The binder covers a mostly helical surface of the globin-sensor domain-containing protein from Schinkia azotoformans. This surface combines exposed hydrophobic side chains, several charged ones and a pocket lined with aromatic and aliphatic residues. Every verdict on binding here comes from a prediction of the interface, so structures and outcomes alike are computed, not measured.

Target sequence: MSIQVDSKWNDIINYIGLKDEHLELLHDQKAFFEKYANEVVIDFYSRVLKNDSLSNIVLEFSTFDRLTKSQIIYFNHLFSRNIDYLYIMFVQKIGSTHFRIGLNPEWFLAGVNVYLDGVYKLCSQLDNGLDIYHAFAKRILFDTKVCLDQYDQLRIQNKII

Starting binder: MSELEQIKELYDELSPEEKEEFDRLFEELKKISREVRRESGSSSEEEVAKEIARVALYAVQMVYSPFIF

This is the structural model for those sequences.
């Protein structure tokens, strides 16, 4: 019910071990994480924008205000029950756009860790925080795999021109 | 903030060119959504409205700030 994707993405989901129980656990905590989403995202950008390479890329294509608003909405998506074709298309667009603006996949992965740090701190406040953090890590690593798939496909596409 | 309020806030900040891109993308995603709903055979009026709101939110996010890291 919660995961309705084609066989490719189901294989990846099964390999990561992301299950409906993890999506339910994250969704049950949605209000808590939404309450602190702004703090997580502001801390994220305070780190990213202190790096000259990252800030040069980011500020060429967007503004701090736009990035913060969009990323809060994305962060809140991570606590949604549903992973379906429409969500996959949305995350694929995120990945292809990061490729187009020239953000290296290594820096993309470093950025994912900043989310993990922020959620780790919030989970420390919860009785079942270890289980929630574990579920979140599976969740964001799935989105990361979808994004990295776009890097690979577009790199191959550019090579074949 | 409700999903519709989020959509409106972001849409209102879009340039005319960005609004045109949103319109194109929104129609494209709605078409895909319709095709998938037809295959599933489940299409209550409430379910359709919720899915169209999701399509609108994703479309405006893609145009408003298409990257997040």
């Amino acid at each position: 019910m919660s995961i309705q994707v084609d066989s490719k993405w189901n294989d990846i989901i099964n390999y990561i071990g992301l299950k409906d129980e993890h999506l339910e656990l994250l969704h049950d905590q949605k209000a808590f994480f939404e309450k602190y989403a702004n703090e997580v995202v502001i801390d994220f950008y305070s780190r990213v924008l202190k790096n000259d390479s990252l800030s040069n890329i980011v500020l060429e294509f967007s503004t701090f205000d736009r990035l913060t608003k969009s990323q809060i909405i994305y962060f809140n998506h991570l606590f949604s029950r549903n992973i379906d074709y429409l969500y996959i298309m949305f995350v694929q667009k995120i990945g292809s756009t990061h490729f187009r603006i020239g953000l290296n996949p290594e820096w993309f992965l470093a950025g994912v860790n900043v989310y993990l740090d922020g959620v780790y701190k919030l989970c420390s406040q919860l009785d079942n925080g270890l289980d929630i953090y574990h579920a979140f890590a599976k969740r964001i690593l799935f989105d990361t795999k979808v994004c990295l798939d776009q890097y690979d496909q577009l790199r191959i596409q550019n090579k074949i021109i | 903030m409700s999903e519709l309020e989020q959509i409106k806030e972001l849409y209102d900040e879009l340039s005319p060119e960005e609004k045109e891109e949103f319109d194109r993308l929104f129609e494209e995603l709605k078409k895909i959504s319709r095709e998938v709903r037809r295959e599933s055979g489940s299409s209550s009026e409430e379910e359709v409205a919720k899915e169209i709101a999701r399509v609108a939110l994703y479309a405006v996010q893609m145009v408003y700030s298409p990257f997040i890291f």

The binder is a 69-residue minibinder with three helices and a C-terminal loop. Helix 1 lies along target Lys69 and Ile73, helix 2 passes target Tyr85 and Met89, and helix 3 crosses target His77, Leu86 and Phe90. The loop reaches into the pocket around target His98.

For the binder carrying Glu13→Asp, the predicted association with the target is on par with the starting design. This helix 1 residue loses its salt bridge to target Lys69 when shortened, but keeps its backbone hydrogen bond to target Arg66 and stays near the like charge of target Asp65. The bridge seems dispensable, perhaps because binder Glu9 also pairs with that lysine. The edit is not kept.

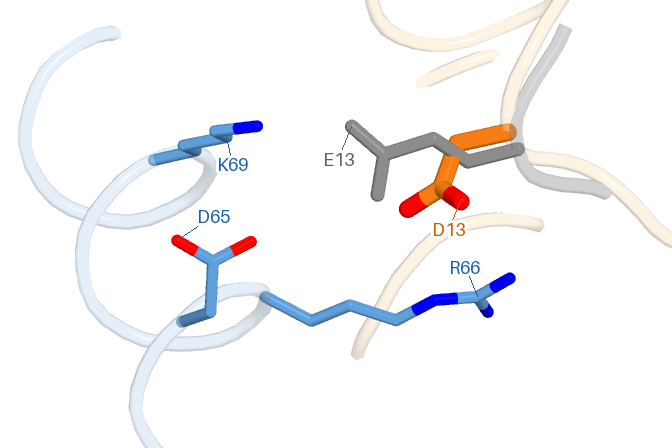
Glu13→Asp, with the old side chain in gray, the new one in orange and target Asp65, Arg66 and Lys69 in blue. Dashes in these pictures mark polar contacts in a single prediction; a bond that most other predictions lack is treated as absent in the text.

Should the binder carry Val63→Thr, its affinity is predicted to fall sharply. The valine, late in helix 3, only grazes target Arg66, and the threonine candidate cannot be placed reliably on the target, so contacts do not explain the loss. A hydroxyl in place of a methyl may disturb the binder's own packing. Valine stays.

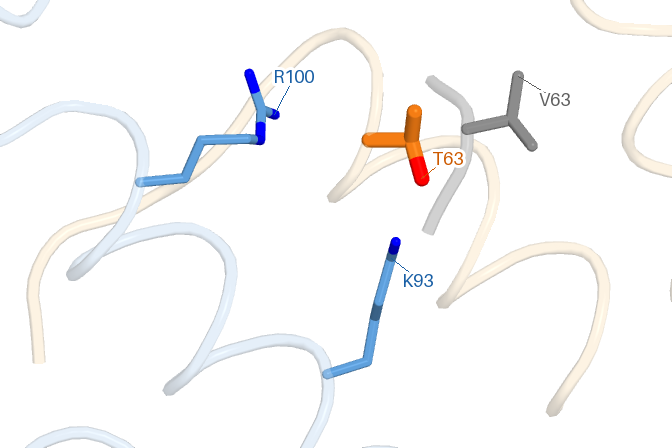
Val63→Thr, laid onto the earlier design's pose, with target Lys93 and Arg100.

Predicted binding with Met62→Leu improves. The helix 3 methionine rests against target Phe90 and Lys93, and leucine keeps these partners while adding target Ile94. On helix 2, binder Leu25 now meets target Lys93 and binder Glu28 forms a salt bridge with it, although binder Leu57 leaves target His77. The branched, less flexible leucine plausibly fits this patch more snugly. This candidate becomes the best design so far.

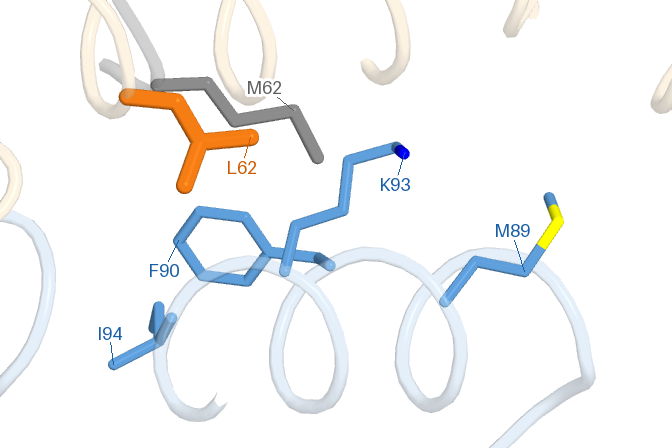
Met62→Leu beside target Met89, Phe90, Lys93 and Ile94.

For the candidate carrying Phe69→Leu, the modelled association matches that of the best design so far. The terminal phenylalanine sits in the pocket among target Phe44, Tyr74, Phe108, Val112, Tyr115 and Ile140. Leucine retains only target Phe108 and Tyr115, but makes a backbone hydrogen bond to target His98. A smaller hydrophobic group apparently suffices here, and the edit is not carried forward.

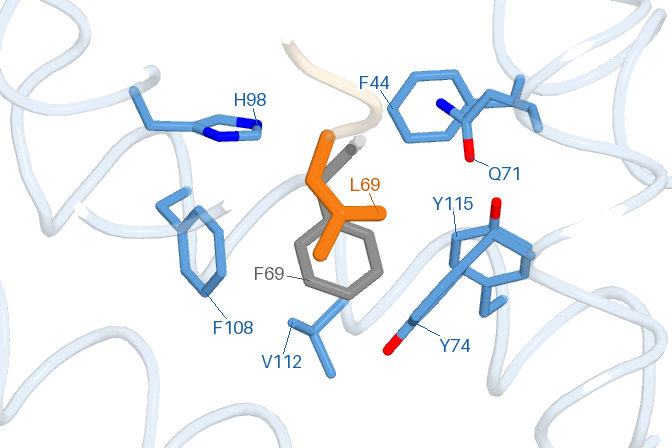
Phe69→Leu among target Phe44, Tyr74, His98, Phe108, Val112 and Tyr115.

Should the binder carry Ser40→Arg + Ile68→Leu, its affinity is expected to hold steady. Position 40, on helix 2, has no lasting target contact with either side chain. In the loop, isoleucine lies against target Gln71, Tyr74 and Ile94, whereas leucine touches target Ser70 and Ile94 and makes a backbone hydrogen bond to target Gln71. This looks like an even trade, and neither edit is kept.

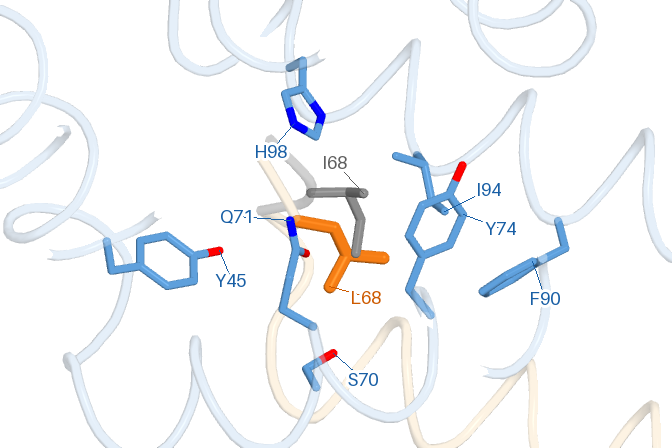
Ile68→Leu with target Ser70, Gln71, Tyr74 and Ile94.

Computed binding with Glu3→His + Val36→Lys holds. Position 3, on helix 1, makes no consistent contact before or after. On helix 2, lysine leans on target Tyr85 as valine does, probably because its methylene chain can also offer a nonpolar surface to the ring. Both edits are set aside.

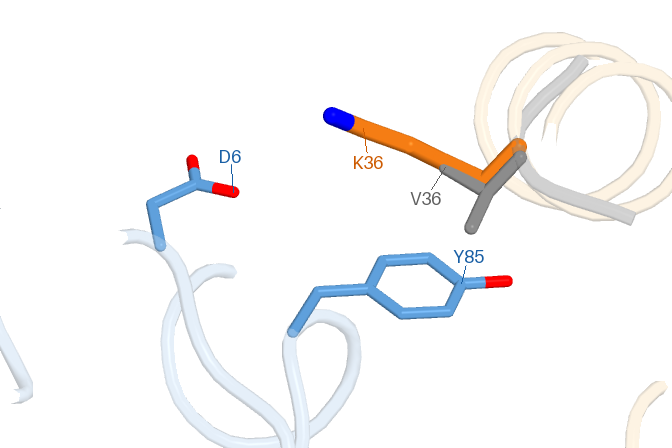
Val36→Lys with target Asp6 and Tyr85.

For the binder carrying Tyr58→Trp, the predicted association is disfavored relative to the best design so far. Either ring at this helix 3 position contacts target His77, Leu86, Tyr87 and Phe90. With tryptophan, binder Ile32 reaches target Leu86, but binder Val55 leaves it, binder Glu51 loses its hydrogen bond to target Tyr85, and binder Phe69 leaves target Tyr74. The bulkier indole may shift how the binder sits. Tyrosine stays.

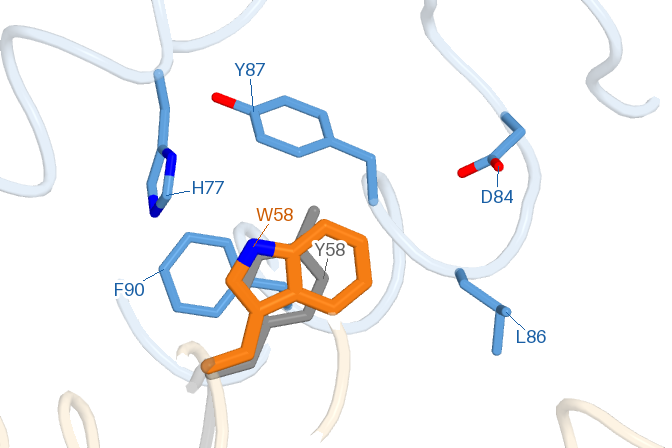
Tyr58→Trp against target His77, Leu86, Tyr87 and Phe90.

Should the binder carry Leu57→Glu, its modelled affinity stays about level. The helix 3 leucine touches target Ile73, while glutamate finds no steady partner. Nearby contacts rearrange: binder Leu29 gains target Met89 and Lys93, while binder Leu25, Val55 and Tyr58 lose target Lys93, Leu86 and His77, respectively. The leucine's contact appears replaceable, but the edit offers no gain and is dropped.

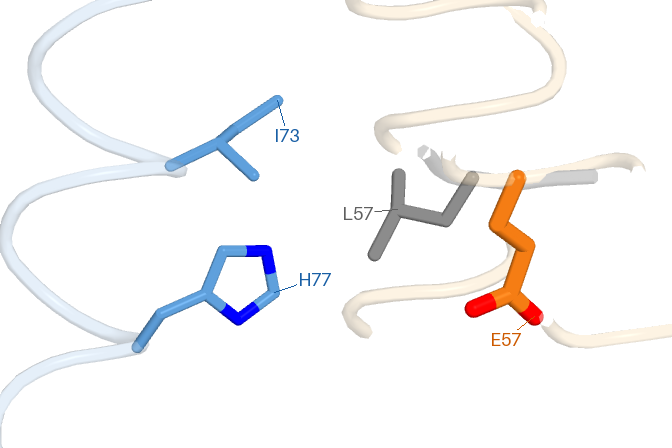
Leu57→Glu next to target Ile73 and His77.

Binding with Val36→Lys + Ile68→Leu is predicted to hold. Lysine again preserves the helix 2 contact with target Tyr85. In the loop, leucine keeps target Tyr74 and Ile94 and makes backbone hydrogen bonds to target Gln71 and His98, while binder Phe69 slips off target Val112. Either aliphatic isomer seems acceptable at position 68. Neither edit is retained.

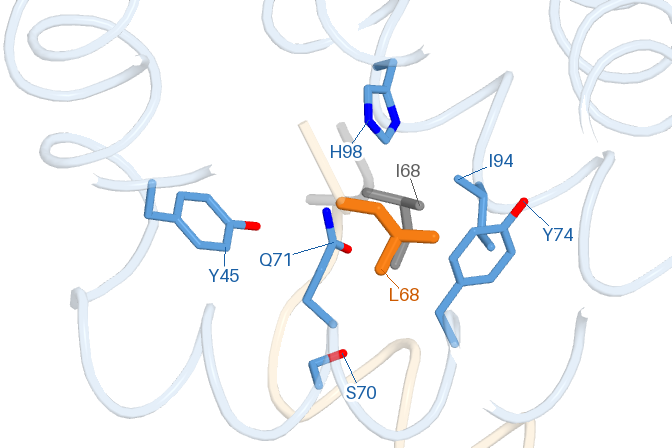
Ile68→Leu with target Gln71, Tyr74, Ile94 and His98.

For the binder carrying Leu29→Phe + Ser40→Arg, the computed association is favored over the best design so far. The helix 2 leucine only brushes target Leu86, Met89 and Lys93, whereas phenylalanine settles against target Met89, Phe90 and Lys93. Binder Glu28 also gains target Met89, and binder Ile32 and Ser33 gain target Leu86, though the hydrogen bond from binder Glu51 to target Tyr85 goes. The larger ring may fill a gap, and the arginine has no steady contact, but neither edit is tested alone, so the gain belongs to the pair. Both are carried forward.

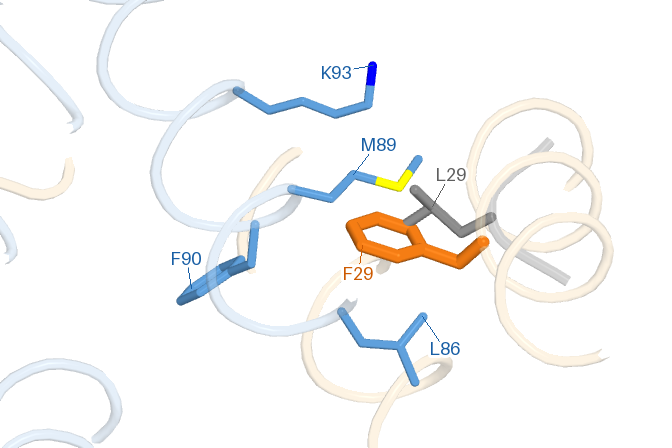
Leu29→Phe facing target Leu86, Met89, Phe90 and Lys93.

Should the binder carry Tyr58→Phe + Gln61→Met, its affinity is expected to fall. Both sit on helix 3, where phenylalanine keeps tyrosine's contacts with target Leu86, Tyr87 and Phe90. Methionine keeps target Ile73 and Phe90 and adds target Tyr74, but gives up glutamine's hydrogen bonds to target His77 and the backbone of target Ser70. Helix 2 also loses some packing. Leaving those polar groups unpaired is a plausible cost, though the edits cannot be separated. Both are rejected.

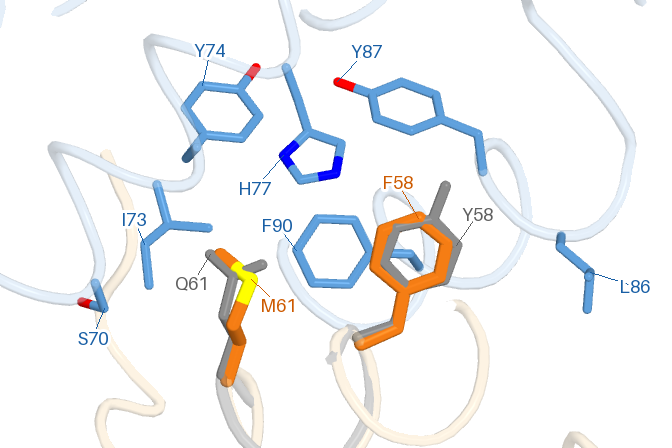
Tyr58→Phe + Gln61→Met with target Ser70, Ile73, Tyr74, His77, Leu86, Tyr87 and Phe90.

Modelled binding with Pro66→Gln is about unchanged. The loop proline rests on target Phe61, while glutamine only skims target Phe61 and Thr97. Next to it, binder Ser65 switches its hydrogen bond from target Ser62 to target Ser70. The loop seems able to adjust without proline's rigidity. The edit is not kept.

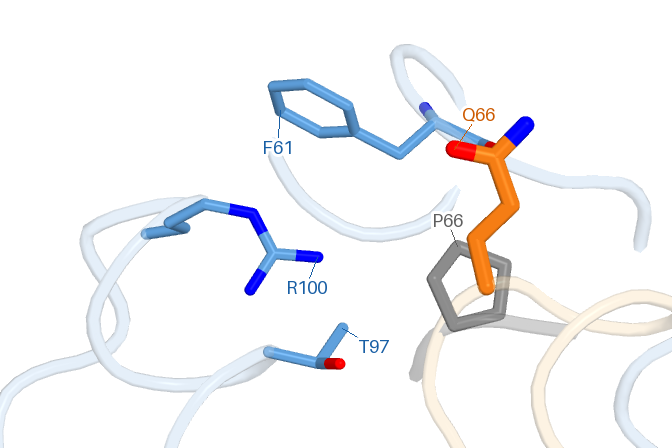
Pro66→Gln near target Phe61, Thr97 and Arg100.

For the candidate carrying Glu18→Tyr, the predicted association is strongly disfavored relative to the best design so far. Glutamate, early in helix 2, forms a salt bridge with target Arg66. Tyrosine lies against that arginine but cannot balance its charge, and binder Glu28 and Ile32 come away from target Met89 and Leu86, respectively. The charge pair probably anchors this end of the helix. Glutamate stays.

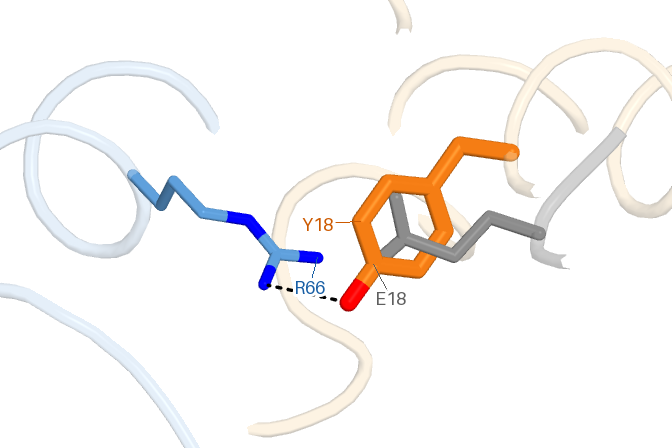
Glu18→Tyr beside target Arg66.

Should the binder carry Leu10→Ala + Leu29's current replacement edited as Phe29→Ile, its computed affinity falls. On helix 1, alanine no longer reaches target Lys69 and Ile73, which leucine covers. On helix 2, isoleucine keeps target Met89 and Lys93 but loses target Phe90. Binder Ile32 and Ser33 leave target Leu86, though the serine gains a hydrogen bond to target Tyr85. Both edits remove nonpolar surface, and either could be responsible. Neither is kept.

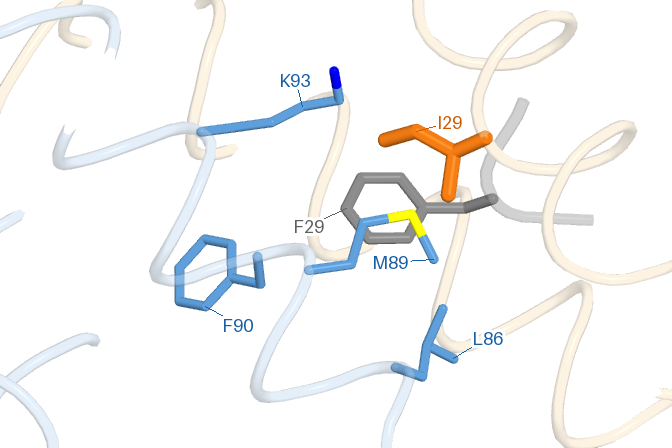
Phe29→Ile with target Leu86, Met89, Phe90 and Lys93.

Predicted binding with Leu62→Ile holds. Isoleucine keeps the helix 3 contacts with target Phe90 and Lys93 but loses target Ile94. Binder Glu28 parts from target Met89 and Lys93, and binder Phe29 from target Phe90. These losses do not explain the level result, and they suggest that reaching target Ile94 is not the whole reason for leucine's advantage over methionine. Leucine stays.

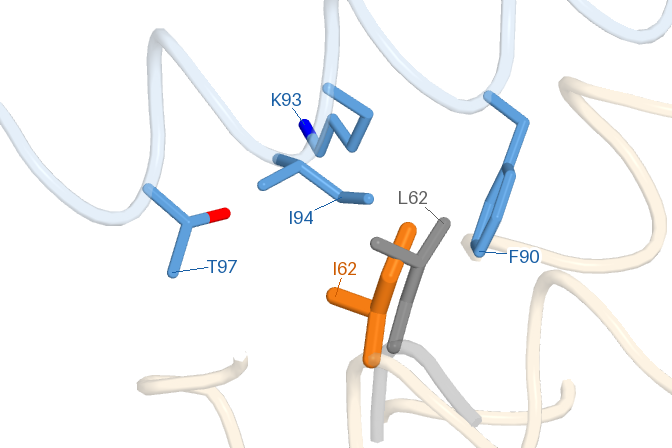
Leu62→Ile among target Phe90, Lys93, Ile94 and Thr97.

For the binder carrying Val55→Phe + Ile68→Tyr, the modelled association is weaker than for the best design so far. On helix 3, phenylalanine touches target Leu86 just as valine does. In the loop, tyrosine keeps the backbone hydrogen bond to target Gln71 and adds another to target His98, but loses isoleucine's packing against target Tyr74 and Ile94. A large ring with a polar tip may suit this site poorly, although the added bulk at position 55 could also contribute. Both edits are dropped.

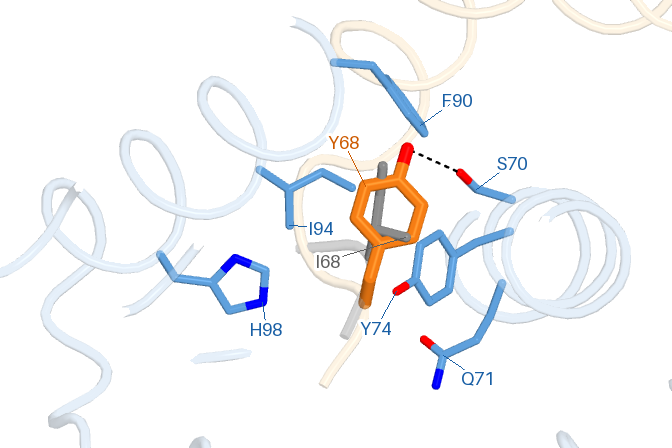
Ile68→Tyr with target Gln71, Tyr74, Ile94 and His98.

Should the binder carry Gln6→Met + Glu28→Gln, its affinity is predicted to drop. Methionine preserves the helix 1 contact with target Ile73. On helix 2, glutamine turns the salt bridge with target Lys93 into a hydrogen bond and leaves target Met89, while binder Leu25 and Ile32 lose target Lys93 and Leu86, respectively. The missing charge may matter, but the edits are not separated, and the same bridge disappears with Leu62→Ile at no evident cost. Neither edit is kept.

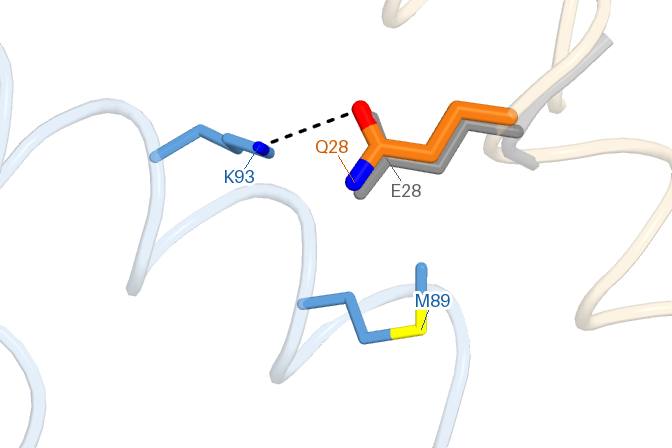
Glu28→Gln next to target Met89 and Lys93.

Binding with Phe67→Val is expected to hold. The loop phenylalanine contacts target Val58, Leu67, His98, Ile101 and Leu103, while valine reaches only target Val58 and Leu67. The remaining hydrophobic contact may be enough while the neighbouring loop residues hold the pocket. The edit is not carried forward.

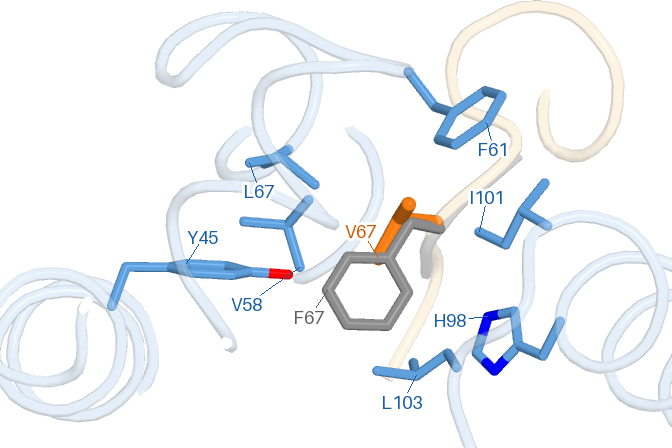
Phe67→Val among target Val58, Leu67, His98, Ile101 and Leu103.

The best design overall carries Leu29→Phe + Ser40→Arg + Met62→Leu. It is predicted to bind far better than the starting design, and its interface is modelled with confidence.

Final binder: MSELEQIKELYDELSPEEKEEFDRLFEEFKKISREVRRERGSSSEEEVAKEIARVALYAVQLVYSPFIF

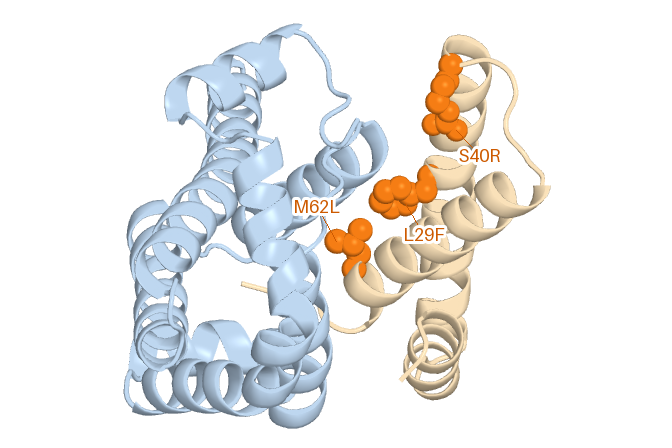
The whole final complex, with the target in pale blue, the binder in pale orange and the side chains that differ from the start as orange spheres.

The predictions favor a binder that closely covers target Leu86, Met89, Phe90 and Lys93 with hydrophobic side chains from helices 2 and 3. That means a branched aliphatic residue at binder position 62 and phenylalanine at 29, the latter favored together with Arg40. They also favor a negative charge at binder position 18, facing target Arg66, and valine at 63 despite its slight contact. In the middle of helix 3, the preferred pair is binder Tyr58 and the hydrogen-bonding Gln61.

In the loop, the predictions accept nonpolar side chains of varied size, including valine at binder position 67 and leucine at 68 or 69, each tried in separate candidates. Binder positions 3, 13, 36, 57 and 66 also tolerate the edits tried, without gain.

The predictions argue most strongly against tyrosine at binder position 18 and threonine at 63, and also against tryptophan at 58. They disfavor, as pairs, removing the polar groups at 58 and 61, shrinking 10 and 29, placing aromatic rings at 55 and 68, and combining methionine at 6 with a neutral glutamine at 28.